Designing a minibinder against an FeS cluster biogenesis protein

How can a helical binder hold a surface that mixes oily side chains, charged groups and exposed loop backbone? Nonpolar groups favor being covered, while polar groups need new partners when they lose water. This is the problem posed by a site on an FeS cluster biogenesis domain-containing protein from Bacillales.

The target sequence is: MKIQITEKAQQILDHYHTEQGILKLHYETEGCGCAVSGVNELWLVEHAAPEDIEIVTNAQPVYVEMAKQVFLDEALTIDYSEQTKMFMLKSPQQILTPRMTFTNKITIN

The starting minibinder, 76 residues long, is: SPEEESWNEFSEEDLEKIMRESRQYMAELEEHLRRLLEAGDVDEEEVRRTRYRMRNNERKYRMAKRAYERARRRSQ

Predicted complex (target, then binder):
């Protein structure tokens, strides 16, 4: 798996000070419990979980739950849309999450 | 391929988890496809996207299974 982070997305992540923690690409299925309806989210967390793998990027590393790779594509781009003021997860084949939220989990207990 | 080689880094236990998740996901994708095709107004874009995800999941399952079999041989 390869992840790229666009220059626009990097600038917004720097604004959120994501270098102070672990940047995680989380696949959320809450609500319906079905993977087909799941959405990707960006989380800032204090520590990687044991089930997480580190993906080296062109910028800061991104952590992904190992088993959740099945919901992703081999080549991913984390972008940021000025129009929506939200992140986006895409691949050459599809837009996986057109409005991807960012949440700082370090300050939420 | 570089993608398939990256799967060699996972333990047998981890590969079993990936394979279970993949099988569960395929079952959900098949059900989703059935619902889409049975709708009165078929969403062709979502059908095409669902079919792509099914092919991609099958490809990943095969890579994980091959890596699992290699890991088992190494542990024997």
């Amino acid at each position: 798996m390869k992840i790229q982070i666009t220059e626009k997305a990097q600038q917004i992540l720097d604004h959120y000070h994501t270098e102070q923690g672990i940047l995680k690409l989380h696949y959320e299925t809450e609500g319906c419990g079905c993977a087909v309806s799941g959405v990707n989210e960006l989380w800032l967390v204090e520590h990687a979980a044991p089930e997480d793998i580190e993906i080296v990027t062109n910028a800061q590393p991104v952590y992904v739950e190992m088993a959740k790779q099945v919901f992703l594509d081999e080549a991913l781009t984390i972008d940021y849309s000025e129009q929506t003021k939200m992140f986006m997860l895409k691949s050459p084949q599809q837009i996986l999450t057109p409005r991807m939220t960012f949440t700082n989990k370090i300050t939420i207990n | 391929s570089p993608e398939e080689e990256s799967w060699n880094e996972f333990s047998e236990e981890d590969l079993e988890k990936i394979m279970r998740e993949s099988r569960q996901y395929m079952a959900e994708l098949e059900e989703h496809l059935r619902r889409l095709l049975e709708a009165g107004d078929v969403d062709e874009e979502e059908v095409r996207r669902t079919r792509y995800r099914m092919r991609n999941n099958e490809r990943k399952y095969r890579m994980a299974k091959r890596a699992y079999e290699r890991a088992r041989r190494r542990s024997q």

The site includes a target loop at G33 to V36, a helix bearing M66, V70 and F71, an acidic loop at L72 to E74, and the polar pair Q93 and Q94. Each variant is compared with the parent sequence, the best design up to that point. All structures here, and all gains, losses and ties, are computed rather than measured.

1. What does E21V do in the binder's second helix? The variant is predicted to bind far more tightly and becomes the parent sequence. Glutamate forms a salt bridge with target K68 while lying against target V70 and F71. Valine gives up the bridge but keeps both nonpolar contacts. Binder K17 also gains contact with target A67, while binder Y25 leaves target V70. A compact hydrophobic group probably suits this patch better than a charge that must shed water.

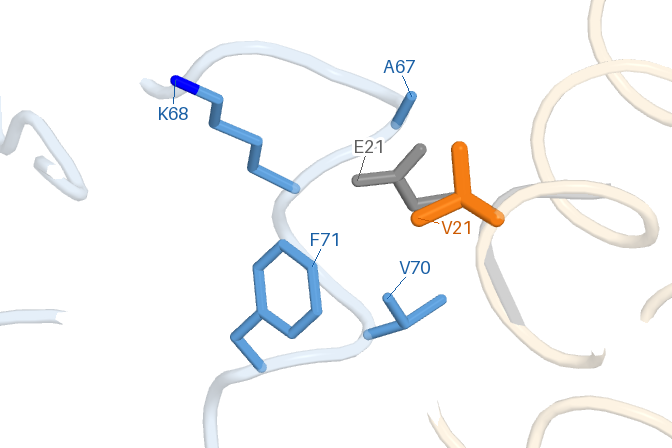
E21V is shown with target A67, K68, V70 and F71, with the old side chain gray, the new one orange and target residues blue. Each close-up shows one of several predicted models, with close polar atoms joined by dashes; only those that persist from model to model count as bonds in the text.

2. How does N56R fare in the binder's third helix? It ranks far worse and is not kept. Asparagine hydrogen-bonds to target D73 and to the backbone of target L72. With arginine, the binder cannot be placed reliably on the target, so there are no new contacts from which to read a cause.

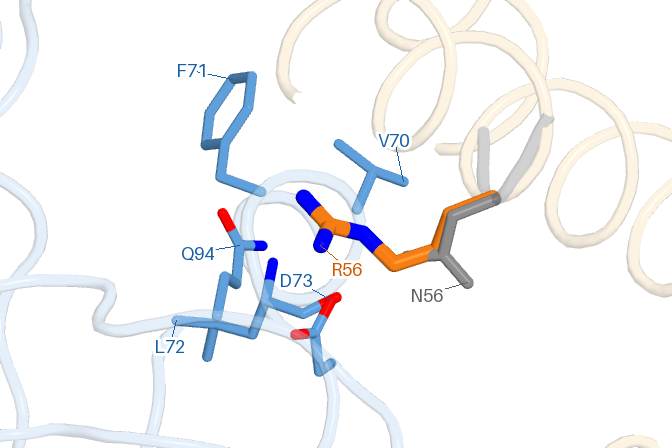
N56R is laid onto the parent's pose beside target V70, F71, L72, D73 and Q94.

3. What follows from E28H in the second helix? The result is a far poorer predicted binder. Glutamate rests against target C34 and A35 and hydrogen-bonds to the backbone of target A35 and V36. Histidine touches C34 and V36 without those bonds. Binder Y25 also loses target A35, and binder L29 and H32 lose target V36, suggesting that the ring disturbs the fit along this loop.

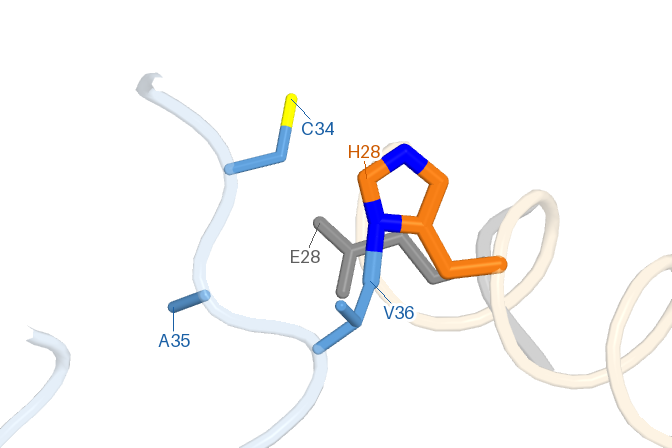
E28H is shown with target C34, A35 and V36.

4. What is the effect of Y52M in the third helix? It is predicted to destabilize the complex greatly. Tyrosine lies against target D73, Q93 and Q94 and hydrogen-bonds to D73. Methionine retains the two glutamine contacts but has no hydroxyl to offer the aspartate, and binder N56 loses its bond to the target L72 backbone. Nonpolar bulk alone seems insufficient here.

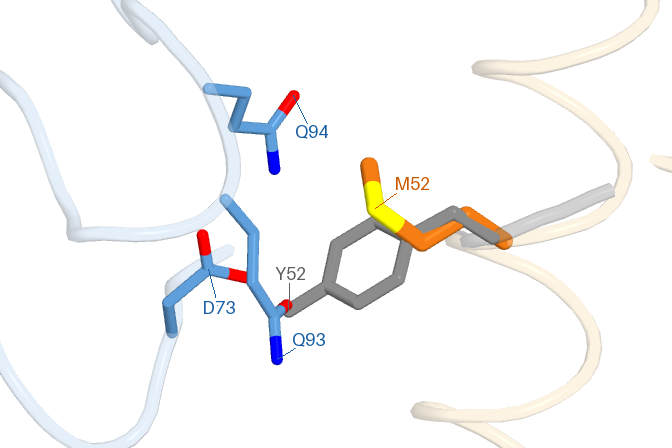
Y52M is shown with target D73, Q93 and Q94.

5. How does the third-helix pair N56R/R62E compare? It ranks far worse than the parent sequence. Binder R62 has no consistent target contact to begin with, whereas binder N56 bonds to target L72 and D73. The variant has no dependable modelled placement. Since N56R alone behaves similarly, the effect of reversing the charge at position 62 remains unknown.

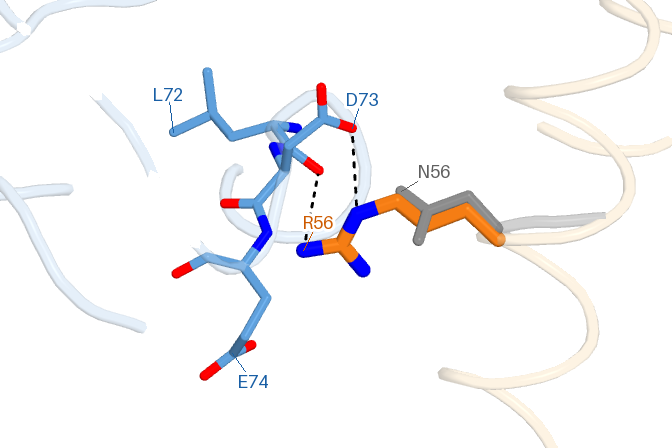
N56R is shown with target L72, D73 and E74.

6. What happens with Y52N? This variant is predicted to bind far more weakly. Asparagine only grazes target Q93, giving up tyrosine's hydrogen bond to target D73 and its broad contact with the surrounding surface. An amide can form hydrogen bonds, but this one is probably too short to reach the same partners.

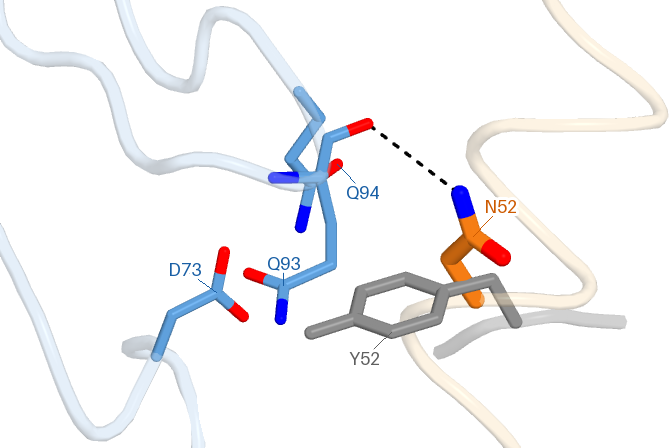
Y52N appears beside target D73, Q93 and Q94.

7. What does Y25R/N56F do across the second and third helices? It makes a far poorer predicted binder, which sits differently on the target. Binder Y25 covers target A35, V36 and F71, whereas arginine finds no lasting partner. Phenylalanine at 56 meets target Q94 and cannot supply asparagine's hydrogen bonds to target L72 and D73. Either loss could matter, and the pair does not separate them.

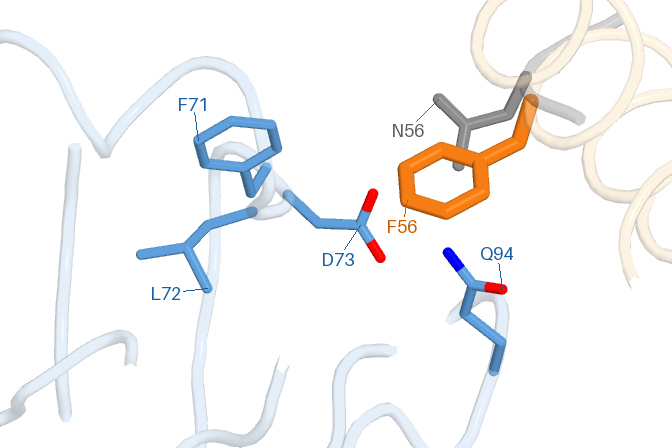
N56F is shown with target F71, L72, D73 and Q94, with the parent laid onto the variant's pose.

8. How does R49N in the third helix affect the ranking? It stays about the same, and the parent sequence is retained. Arginine only brushes target Q94 and L96, and asparagine makes no regular contact. This peripheral side chain apparently has little to lose.

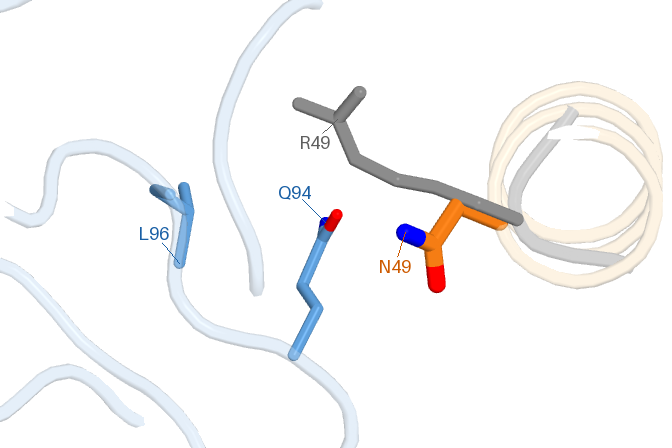
R49N is shown with target Q94 and L96.

9. What comes of D14N in the second helix? Predicted binding is essentially unchanged, and the replacement is not carried forward. Aspartate and asparagine have similar shapes, and both rest against target M66, so the charge seems dispensable. Binder W7 loses contact with target Q69 without an evident penalty.

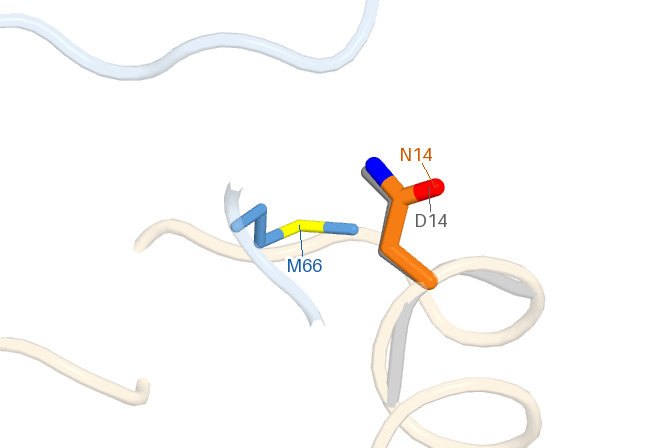
D14N appears beside target M66.

10. How does V21Y perform? It is predicted to bind more weakly, so valine stays. Tyrosine keeps the contact with target F71 but trades target V70 for A67 and K68. Binder I18 also reaches target A67, and binder R49 reaches target Q94. The added contacts bring no net benefit, perhaps because a small nonpolar side chain fits this patch better than a large ring with a polar tip.

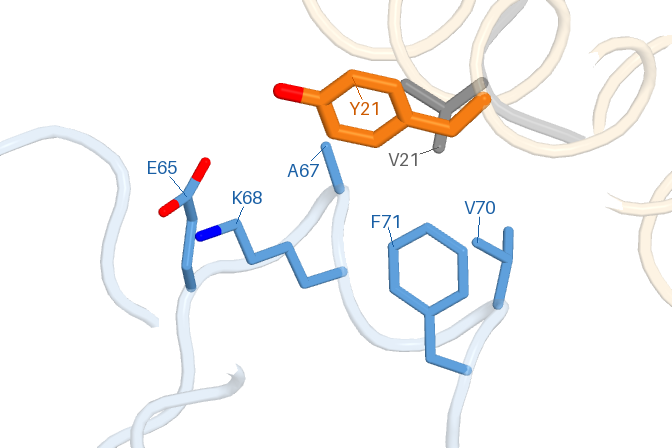
V21Y is shown with target E65, A67, K68, V70 and F71.

11. What is the result of Y25Q/E28Q in the second helix? The pair ranks far worse. In the parent sequence, Y25 covers target A35, V36 and F71, while E28 bonds to the backbone of the same target loop. The variant yields no trustworthy arrangement of the complex. Losing the aromatic surface, the negative charge or both may be responsible.

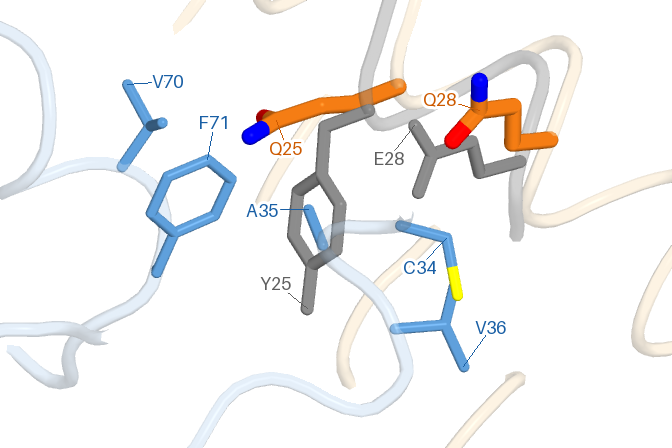
Y25Q/E28Q is laid onto the parent's pose beside target C34, A35, V36, V70 and F71.

12. How does E9Q/N56R fare in the first and third helices? It is a better predicted binder and becomes the parent sequence. In place of asparagine's bonds, arginine forms a salt bridge with target D73, hydrogen-bonds to the target F71 backbone and lies along target L72 and D73. Binder I18 gains target A67, and binder K60 gains target V70. A positive charge plausibly suits this acidic loop, yet N56R ranks far worse in variants 2 and 5. Only E9Q distinguishes this variant from variant 2, but position 9 makes no consistent target contact before or after. The contacts do not explain this dependence, and the gain belongs to the pair.

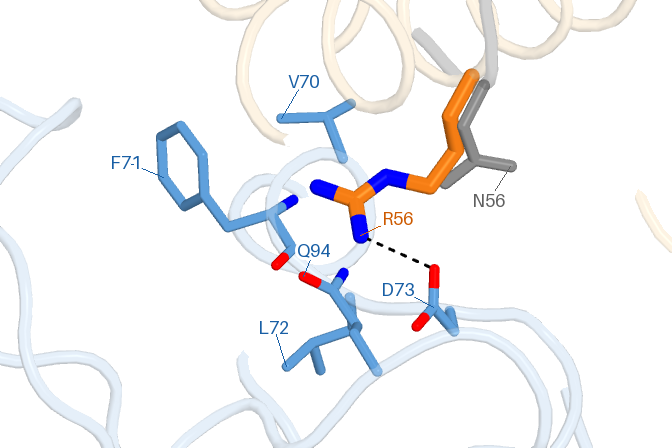
N56R is shown with target V70, F71, L72, D73 and Q94.

13. What does E28D change? The variant ranks about level with the parent sequence, which stays in place. The shorter acid still touches target C34 but loses the contact with target A35 and the backbone bonds to A35 and V36, while binder Y25 regains target V70. Those bonds therefore seem dispensable here, and their loss alone is unlikely to explain E28H. Aspartate preserves the charge and the neighboring contacts with the loop, either of which may count for more.

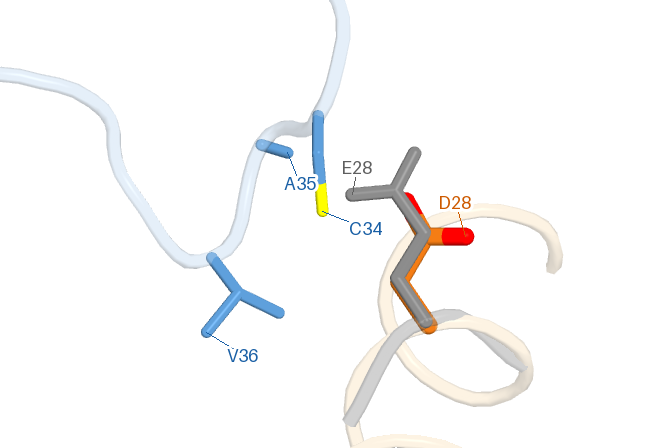
E28D appears beside target C34, A35 and V36.

14. What happens with A64I in the third helix? It is predicted to stabilize the complex and joins the parent sequence. Alanine has no regular target contact, and the larger isoleucine just grazes target V70. Elsewhere, binder R53 gains a bond to the target V36 backbone. Binder K17 and E28 stop resting against target A67 and A35, respectively, and binder K60 loses its bond to the target Q69 backbone. A small shift in fit may contribute, but these mixed changes give no clear explanation.

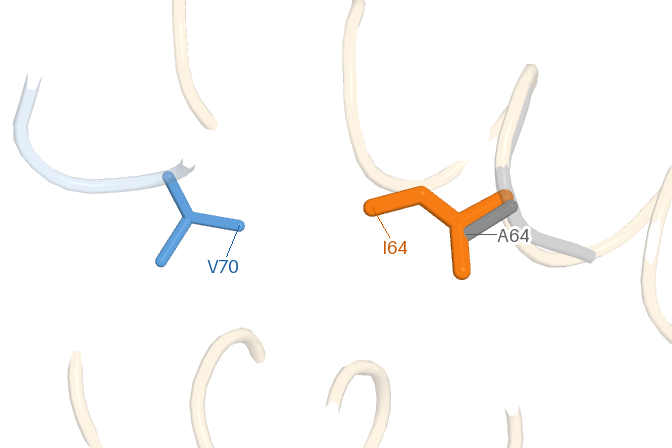
A64I is shown with target V70.

15. How does Y52G compare? It ranks worse and is set aside. Glycine removes tyrosine's contacts with target D73, Q93 and Q94. Binder R56 leaves target F71 and L72 and bonds to Q94, binder Y25 loses target V36, and binder K60 gains backbone bonds to target V70 and L72. The new bonds apparently do not make up for the missing ring, and glycine may also loosen the helix.

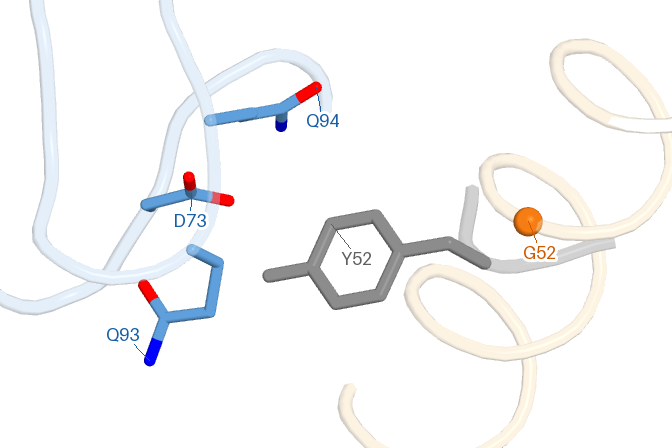
Y52G is shown with target D73, Q93 and Q94.

16. What is the effect of Y52D? The variant is a poorer predicted binder. Aspartate keeps none of tyrosine's contacts, and binder R56 loses its bond to target F71 and its close fit against target L72 and D73. Binder K60 again bonds to the backbone of target V70 and L72. Repulsion from D73 is possible, but the loss of tyrosine's reach and hydroxyl better fits all the replacements here.

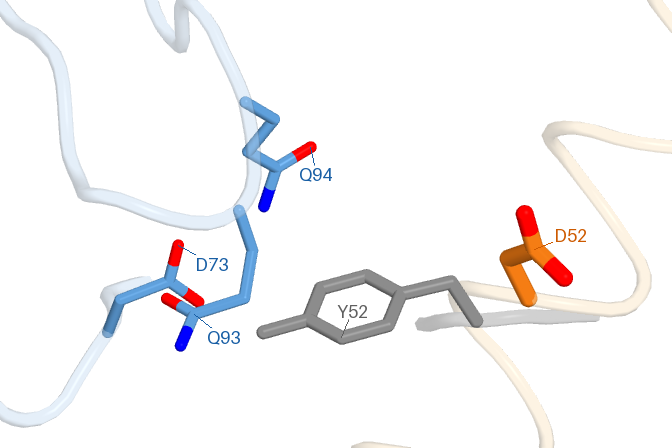
Y52D appears beside target D73, Q93 and Q94.

17. What follows from E28Y/Y52R? The pair is predicted to bind far more weakly. Tyrosine at 28 meets target V36 and S37 instead of touching target C34 and bonding to the loop backbone, while arginine at 52 holds no target partner. As with E28H, binder Y25 loses target A35, and binder L29 and H32 lose target V36. Binder V21 gains target V70, and binder K60 bonds to the backbone of target V70 and L72. Both replaced positions lose interactions, so neither can take sole blame.

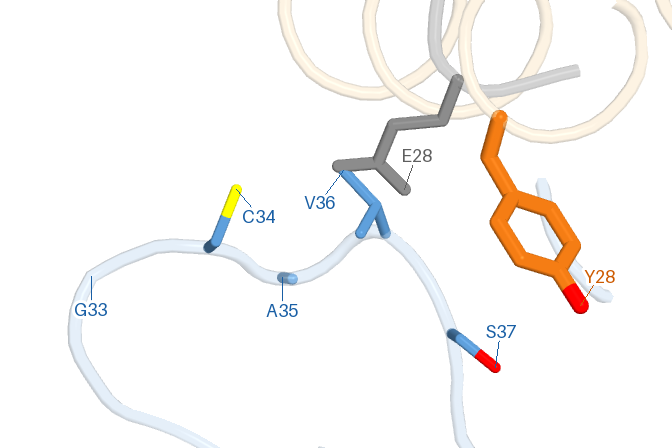
E28Y is shown with target G33, C34, A35, V36 and S37.

18. What does F10Y do in the loop after the binder's first helix? It leaves predicted binding about the same and is not kept. Phenylalanine touches target I53 and M66. Tyrosine keeps M66, loses I53 and hydrogen-bonds to target Q69, while binder K60 loses target V70. The polar gain may roughly offset the lost packing.

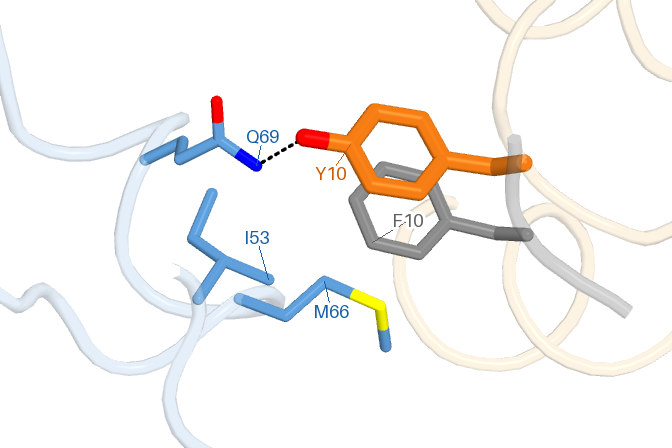
F10Y is shown with target I53, M66 and Q69.

The best design overall is variant 14, carrying E9Q/E21V/N56R/A64I. It ranks far better than the start, and its interface is predicted with confidence.

Its sequence is: SPEEESWNQFSEEDLEKIMRVSRQYMAELEEHLRRLLEAGDVDEEEVRRTRYRMRRNERKYRMIKRAYERARRRSQ

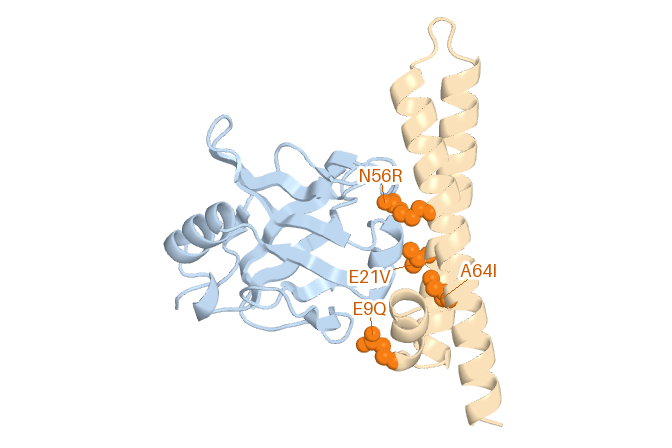
The final complex is shown with the target pale blue, the binder pale orange and the side chains that differ from the start as orange spheres.

What does this target want from a binder? The predictions favor nonpolar cover for its hydrophobic patches: a compact valine at binder position 21 against target F71, with binder Y25 spanning target F71, A35 and V36, although Y25 is never replaced alone. Binder F10 and I18 cover target M66, and isoleucine is preferred to alanine at binder position 64, near target V70.

At the target's loops, the predictions favor an acid of either length at binder position 28, beside target C34, and tyrosine at 52, reaching target D73, Q93 and Q94. Binder position 56 suits a hydrogen-bond donor for D73 and the nearby backbone, with arginine favored only alongside E9Q among these variants. Binder positions 10, 14 and 49 tolerate the replacements tried. The choices they disfavor are glutamate or tyrosine at 21, a ring at 28, and giving up the tyrosine at 52.